Sequence edits to a minibinder against a Parcubacteria nucleoid-associated protein

The target is a nucleoid-associated protein from the Parcubacteria group.

Target sequence: MSVFSKLKQFKDLRDQGKKLQDSLAGESATVNSGGVTLTMDGNFKLTGVAIDEDLLSPNRKEKLQNAIKDAHDDAIKKMQRIMASKMQEMGGMESLFGKK

Starting binder sequence: SNLAEMFNLIFFPDPSKDPKASVKAAKKGLEDFLKESDDEIAKALAKMFKEIAEFAEEILEEIEEEEEEEN

Folding the sequences together gives this model.
């Protein structure tokens, strides 16, 4: 396979990565755990945080910390499922390896 | 998250850095992720990204070999 063909394969690979990133740009995941609500975007960035008022006192510190950890774990897992679904919609690994 | 960072290393690496080094770093991070994760969906994603990283590395190696032969 010529170097020209390999350069096209590499460019096509990068183009598929951009396509996945664009399809994720409009996605978000919202979760609630223990009175903490998190919203996460397709870049795995938190775009929203809401905390129930009854967690905002010193005697609730540990409960709040645990709720944040649990909500963050849930948000990551939910966004990973969205990413996996988007990759399947794009034809999976076959489209990335240039089967035409 | 770790998977998002690995995705960026493969598809959108720092242009000031060697792309083959970025892909190798992504492979290492994905191998470590697979050892530590017990989430089956996250592991399936990591395996797919690792295969893509291996493919990208092969392409970059072939390009480098052709450039060396031309010099």
């Amino acid at each position: 396979m010529s170097v020209f063909s390999k350069l096209k394969q590499f460019k096509d690979l990068r183009d598929q990565g951009k396509k996945l990133q664009d399809s994720l740009a409009g996605e978000s995941a919202t979760v609630n755990s223990g009175g903490v609500t998190l919203t996460m975007d397709g870049n795995f960035k938190l775009t929203g945080v809401a905390i129930d008022e009854d967690l905002l006192s010193p005697n609730r510190k540990e409960k709040l910390q645990n709720a944040i950890k649990d909500a963050h774990d849930d948000a990551i897992k939910k966004m990973q499922r969205i990413m996996a679904s988007k990759m399947q919609e794009m034809g999976g690994m076959e489209s990335l390896f240039g089967k035409k | 998250s770790n998977l998002a960072e690995m995705f960026n290393l493969i598809f959108f690496p720092d242009p000031s850095k060697d792309p083959k080094a970025s892909v190798k770093a992504a492979k290492k991070g994905l191998e470590d992720f697979l050892k530590e994760s017990d989430d089956e969906i996250a592991k399936a994603l990591a395996k797919m990204f690792k295969e893509i990283a291996e493919f990208a590395e092969e392409i970059l190696e072939e390009i480098e070999e052709e450039e060396e032969e031309e010099n």

All structures and effects on binding described here are computed, not measured.

The first step is Ala4Lys in binder helix 1, where alanine rests against target loop residue Phe44. Predicted affinity is higher, and the variant becomes the parent sequence. Lysine keeps the Phe44 contact and adds target Asn43, probably because its longer side chain reaches further along the loop.

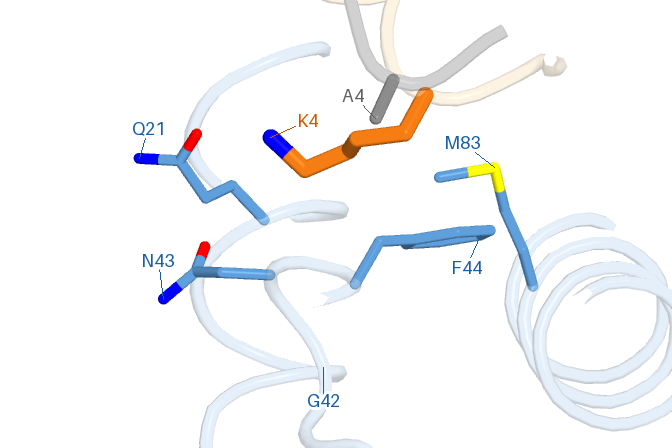
Ala4Lys beside target Asn43 and Phe44, with the old side chain gray, the new one orange and target residues blue. In every panel, a dashed line is a polar contact in that particular model; the discussion ignores those that don't recur across predictions.

Glu70Gly removes a side chain at the end of binder helix 3 that only grazes target Val3. Predicted affinity is essentially unchanged, and the parent sequence stays. Glycine makes no lasting contact, suggesting that the original one matters little.

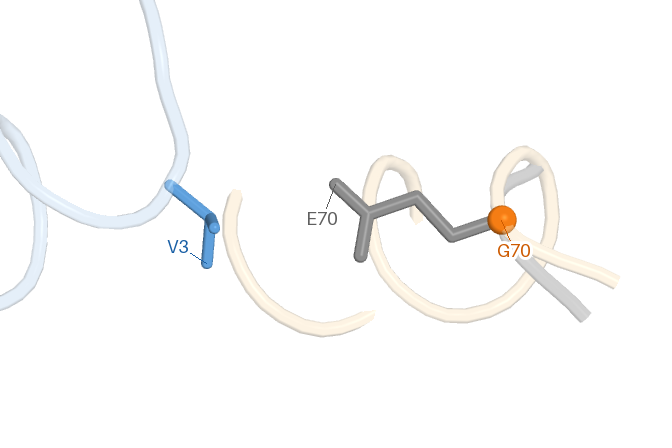
Glu70Gly near target Val3.

The next step pairs Lys4Ile with Ile52Asp. Lys4 touches target Asn43 and Phe44, while Ile52, in helix 3, lies against target Leu13, Met93 and Phe97. The result is a predicted loss, and neither edit is kept. Ile4 retains only Phe44, and Asp52 only Phe97. A carboxylate among nonpolar side chains is probably costly, although the lost Asn43 contact may also contribute.

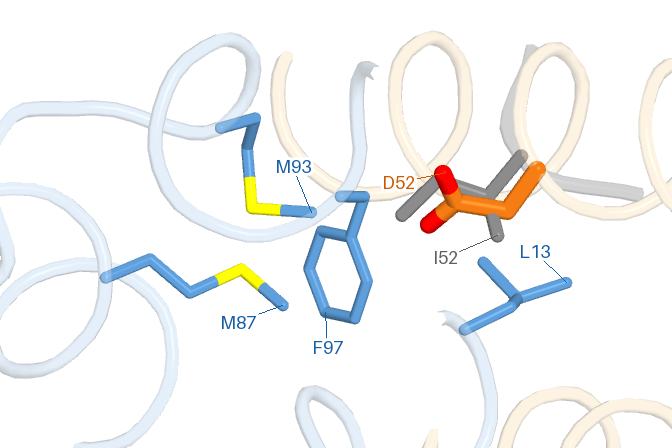
Ile52Asp with target Leu13, Met93 and Phe97.

Leu3Lys replaces a helix 1 residue that packs against target Gln80 and hydrogen-bonds to it through the backbone. Predicted affinity is much lower, and the edit is dropped. The variant has no reliable modelled placement on the target. One possible reason is that a positive charge fits poorly near target Lys77.

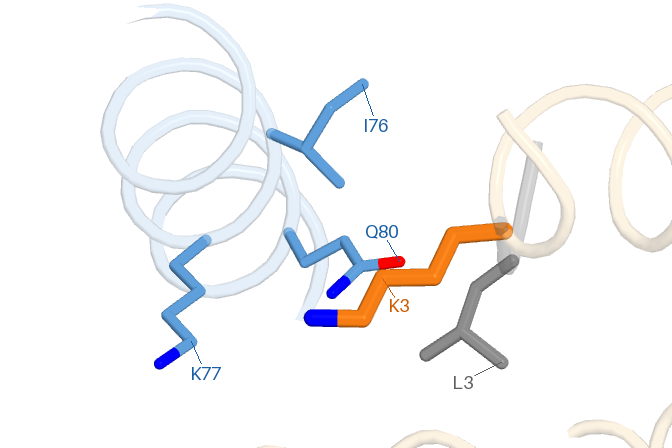
Leu3Lys, overlaid on the parent pose, with target Ile76, Lys77 and Gln80.

Met48Gln and Glu51Lys are made together in helix 3. Met48 contacts target Met87 and Met93, and Glu51 brushes Met93. The pair gives a predicted gain and enters the parent sequence. Gln48 keeps only Met87, and Lys51 lightly touches target Phe97. These contacts do not explain the gain. Reversing a charge near target Glu94 may help, but neither edit is tested alone.

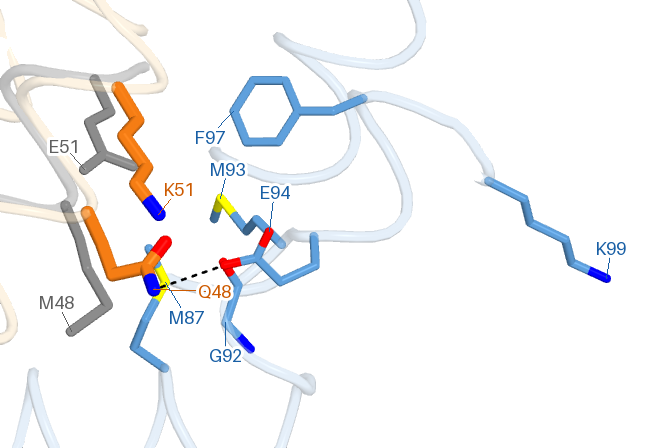
Met48Gln and Glu51Lys with target Met87, Met93, Glu94 and Phe97.

Phe12Trp enlarges a binder loop residue that lies against target Gly17, Lys18 and Gln21. Predicted affinity is lower, so Phe12 stays. Tryptophan retains those contacts, reaches target Arg14 and hydrogen-bonds to Gln21. The added contacts leave the loss unexplained, and show that touching more of the target need not improve a prediction.

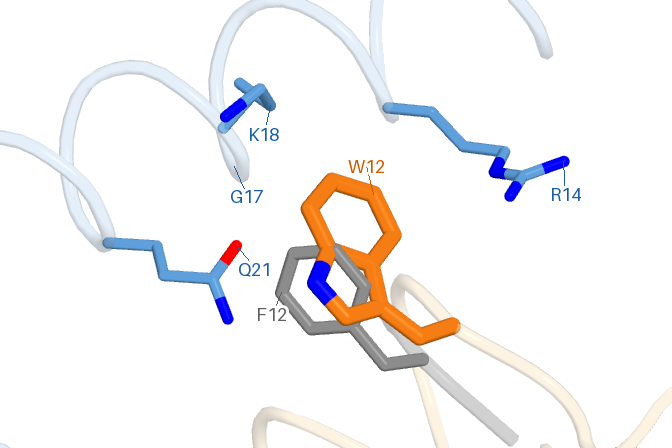
Phe12Trp with target Arg14, Gly17, Lys18 and Gln21.

Glu70Asn alters a residue with no persistent target contact in the current parent sequence. The predicted effect is neutral, and the edit is not adopted. Asparagine also stays clear of the target, consistent with a position outside the interface.

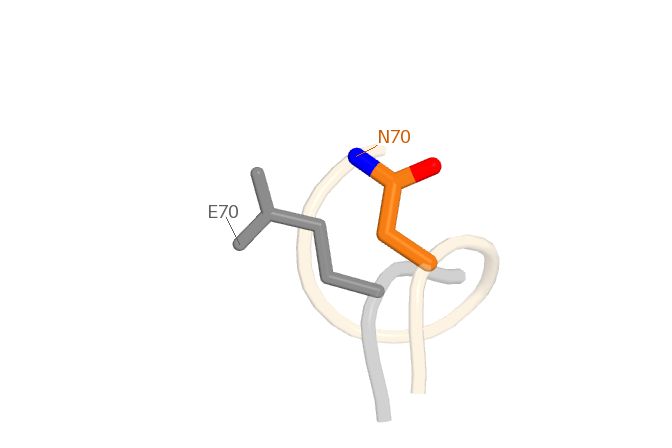
Glu70Asn, with no target residue close enough to draw.

Leu3Ser and Phe11Leu change helix 1 together. Leu3 contacts target Gln80, while Phe11 packs against target Leu13, Gly17 and Met93 and forms a backbone hydrogen bond to target Arg14. A large predicted loss follows, and both edits are discarded. No dependable bound arrangement emerges. Each edit shrinks a nonpolar side chain at the interface, which probably removes packing, but this step cannot separate their effects.

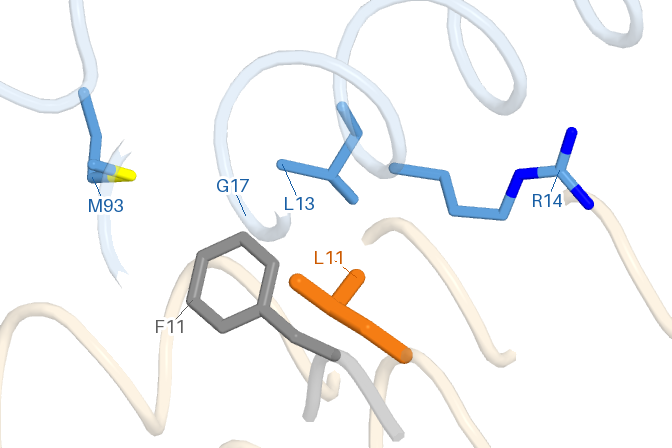
Phe11Leu with target Leu13, Arg14, Gly17 and Met93.

The next step combines Phe33Tyr in helix 2 with Phe49Trp in helix 3. Phe33 skims target Gln80, and Phe49 sits against target Leu20, Met83 and Met87. Predicted affinity is far lower, leaving the parent sequence as it is. The position of the binder becomes uncertain. Tryptophan may crowd the nonpolar patch, or the tyrosine hydroxyl may disturb the binder's own packing.

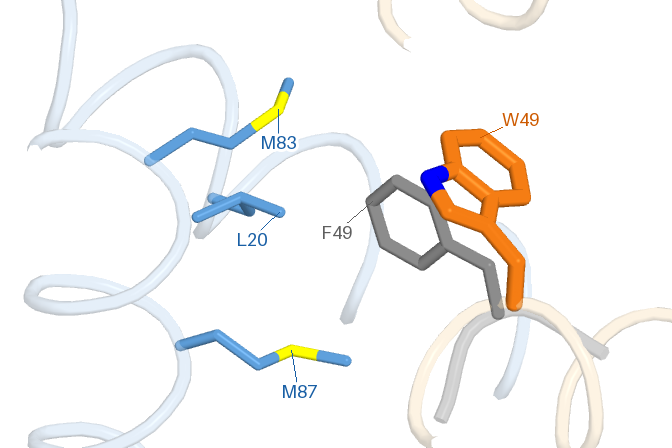
Phe49Trp, overlaid on the parent pose, with target Leu20, Met83 and Met87.

Phe11Met is paired with Pro13Glu. Phe11 contacts target Leu13, Arg14, Gly17 and Met93, whereas the loop residue Pro13 has no stable contact. The predicted loss is large, and the pair is rejected. Met11 keeps the backbone hydrogen bond and most of the packing but loses Met93. Glu13 stays off the target, and binder Phe12 loses target Gly17. Removing the aromatic ring, loosening the loop by replacing proline, or both could be responsible.

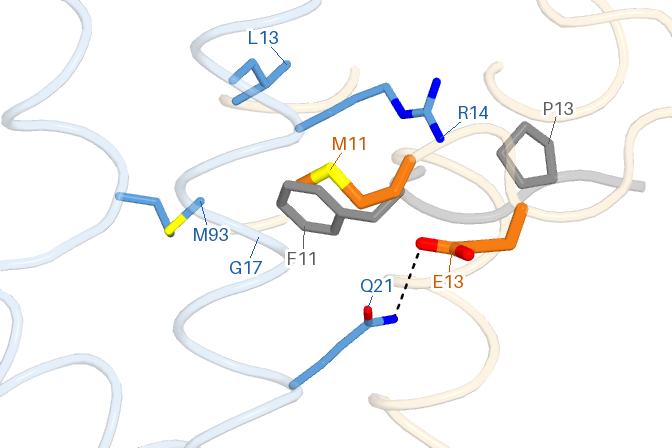
Phe11Met and Pro13Glu with target Leu13, Arg14, Gly17 and Met93.

Leu60Ile and Glu68Ala both fall in helix 3, where Leu60 touches target Phe10 and Glu68 makes no regular contact. Predicted affinity is higher, and both edits join the parent sequence. Ile60 still touches Phe10 and Ala68 remains away from the target, so the contacts offer no explanation. Isoleucine may fit the ring better, or alanine may stabilize the helix.

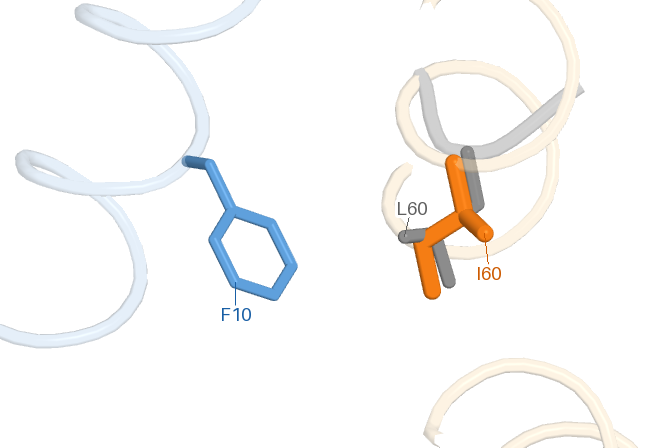
Leu60Ile beside target Phe10.

Glu58Pro changes a residue within helix 3 that has no sustained target contact. This step brings a predicted loss and is not carried forward. Proline makes no contact either, but binder Phe11 loses target Met93 and binder Gln48 loses target Met87. Proline cannot donate a helical backbone hydrogen bond, so it probably distorts the helix that presents much of the interface.

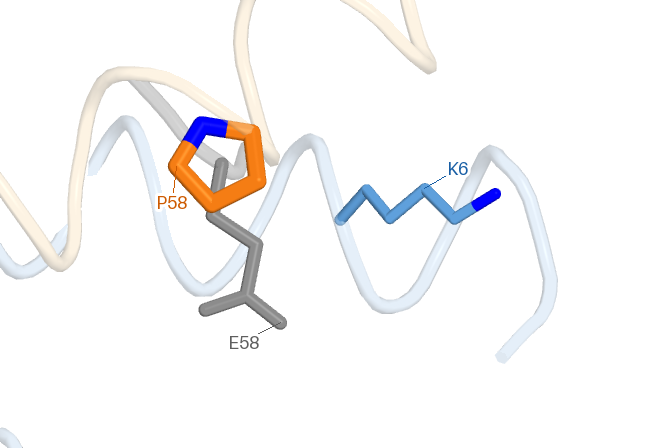
Glu58Pro near target Lys6.

Phe49Leu is combined with the reversion Ile60Leu. Phe49 packs against target Leu20, Met83 and Met87, and Ile60 against target Phe10. Predicted affinity is lower, so both parent residues remain. Leu60 keeps Phe10, while Leu49 only grazes Met87. Leucine appears too small to span the patch that Phe49 covers, though the reversion may share in the loss.

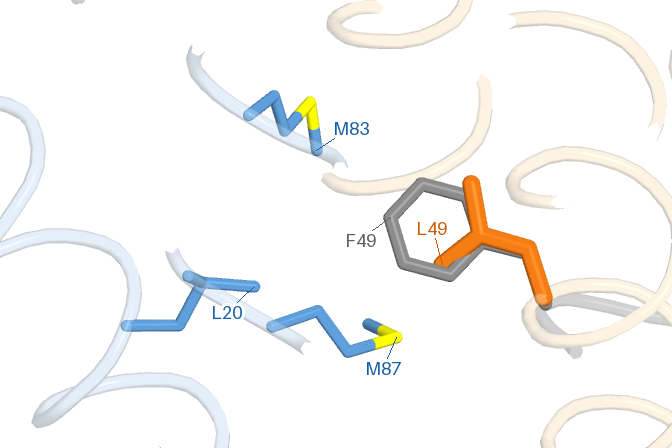
Phe49Leu with target Leu20, Met83 and Met87.

Phe11Leu is then made alone, replacing the ring that lies against target Leu13, Gly17 and Met93. The outcome is a predicted loss, and Phe11 is retained. Leucine keeps the backbone hydrogen bond to target Arg14 but packs against target Phe10 and Arg14 instead, suggesting that it cannot fill the same space. The loss is smaller than when Leu3Ser accompanied it. This points to a cost from Ser3 as well, although the parent sequences differ.

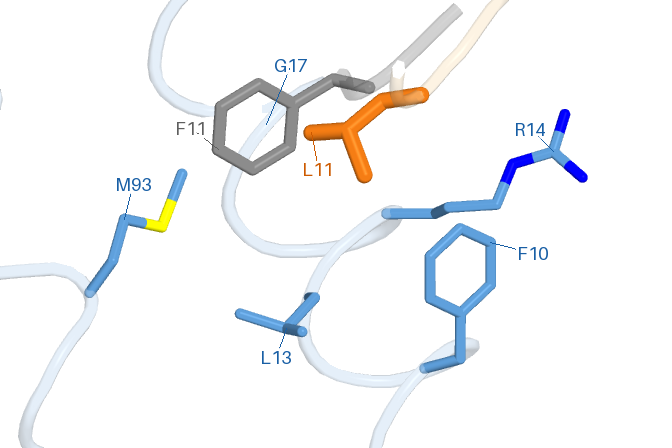
Phe11Leu with target Phe10, Leu13, Arg14, Gly17 and Met93.

Phe11His puts a smaller, polar ring in place of the same phenylalanine, next to target Leu13, Gly17 and Met93. Predicted affinity is much lower, and the edit is set aside. The model finds no convincing bound position. Together with the leucine and methionine variants, this suggests that the site needs a ring that is both broad and nonpolar.

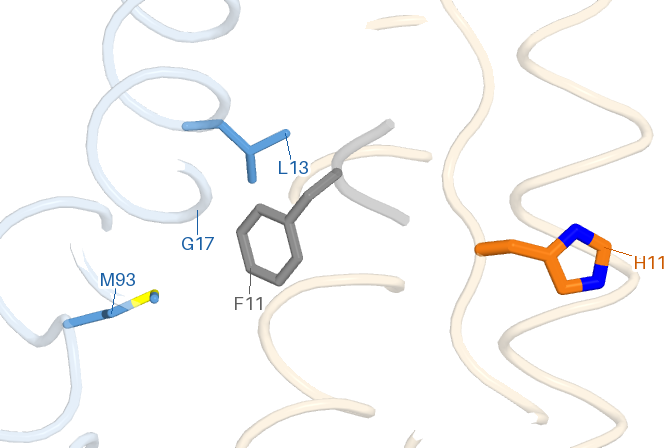
Phe11His, overlaid on the parent pose, with target Leu13, Gly17 and Met93.

Ala56Pro and Glu62Lys are introduced together in helix 3. Ala56 lightly touches target Leu13, and Glu62 packs against target Lys6 and forms a salt bridge with it. They produce a large predicted loss and are not kept. Pro56 contacts target Phe10 and Leu13, while Lys62 stays against Lys6 without the salt bridge. Binder Phe55 loses target Leu96, and binder Ile60 loses Phe10. Helix distortion and repulsion between the lysines are both plausible causes.

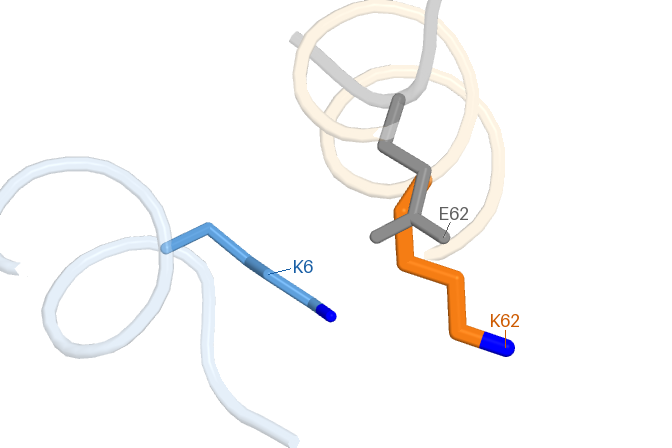
Glu62Lys beside target Lys6.

The best design carries Ala4Lys, Met48Gln, Glu51Lys, Leu60Ile and Glu68Ala. Its predicted affinity is far higher than that of the starting binder, and its interface is modelled with confidence.

Final binder sequence: SNLKEMFNLIFFPDPSKDPKASVKAAKKGLEDFLKESDDEIAKALAKQFKKIAEFAEEIIEEIEEEEAEEN

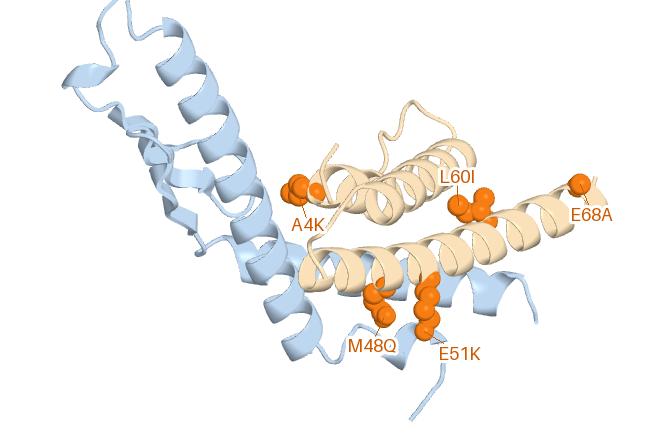
The final complex, with the target pale blue, the binder pale orange and side chains that differ from the start as orange spheres.

The predictions favor a binder that covers the target's nonpolar surfaces with closely fitted side chains. The clearest preference is for phenylalanine at binder position 11, against target Leu13, Gly17 and Met93. They also favor Leu3 against target Gln80, Lys4 against target Asn43 and Phe44, and phenylalanine over tryptophan at binder position 12. Paired edits suggest keeping Phe49 on target Leu20, Met83 and Met87, a nonpolar residue at position 52 near target Met93, and an acid at position 62 opposite target Lys6. Binder Gln48 with Lys51, and Ile60 with Ala68, are supported only as pairs.

Binder Phe7, Leu45, Phe55 and Ile59 supply further modelled packing, and Asp39 forms a salt bridge with target Arg81, but none is tested by an edit. Binder position 70 tolerates both replacements tried. The predictions argue against proline within helix 3, charged or small polar residues in place of nonpolar contacts, and enlarging or shrinking the interface phenylalanines that were varied.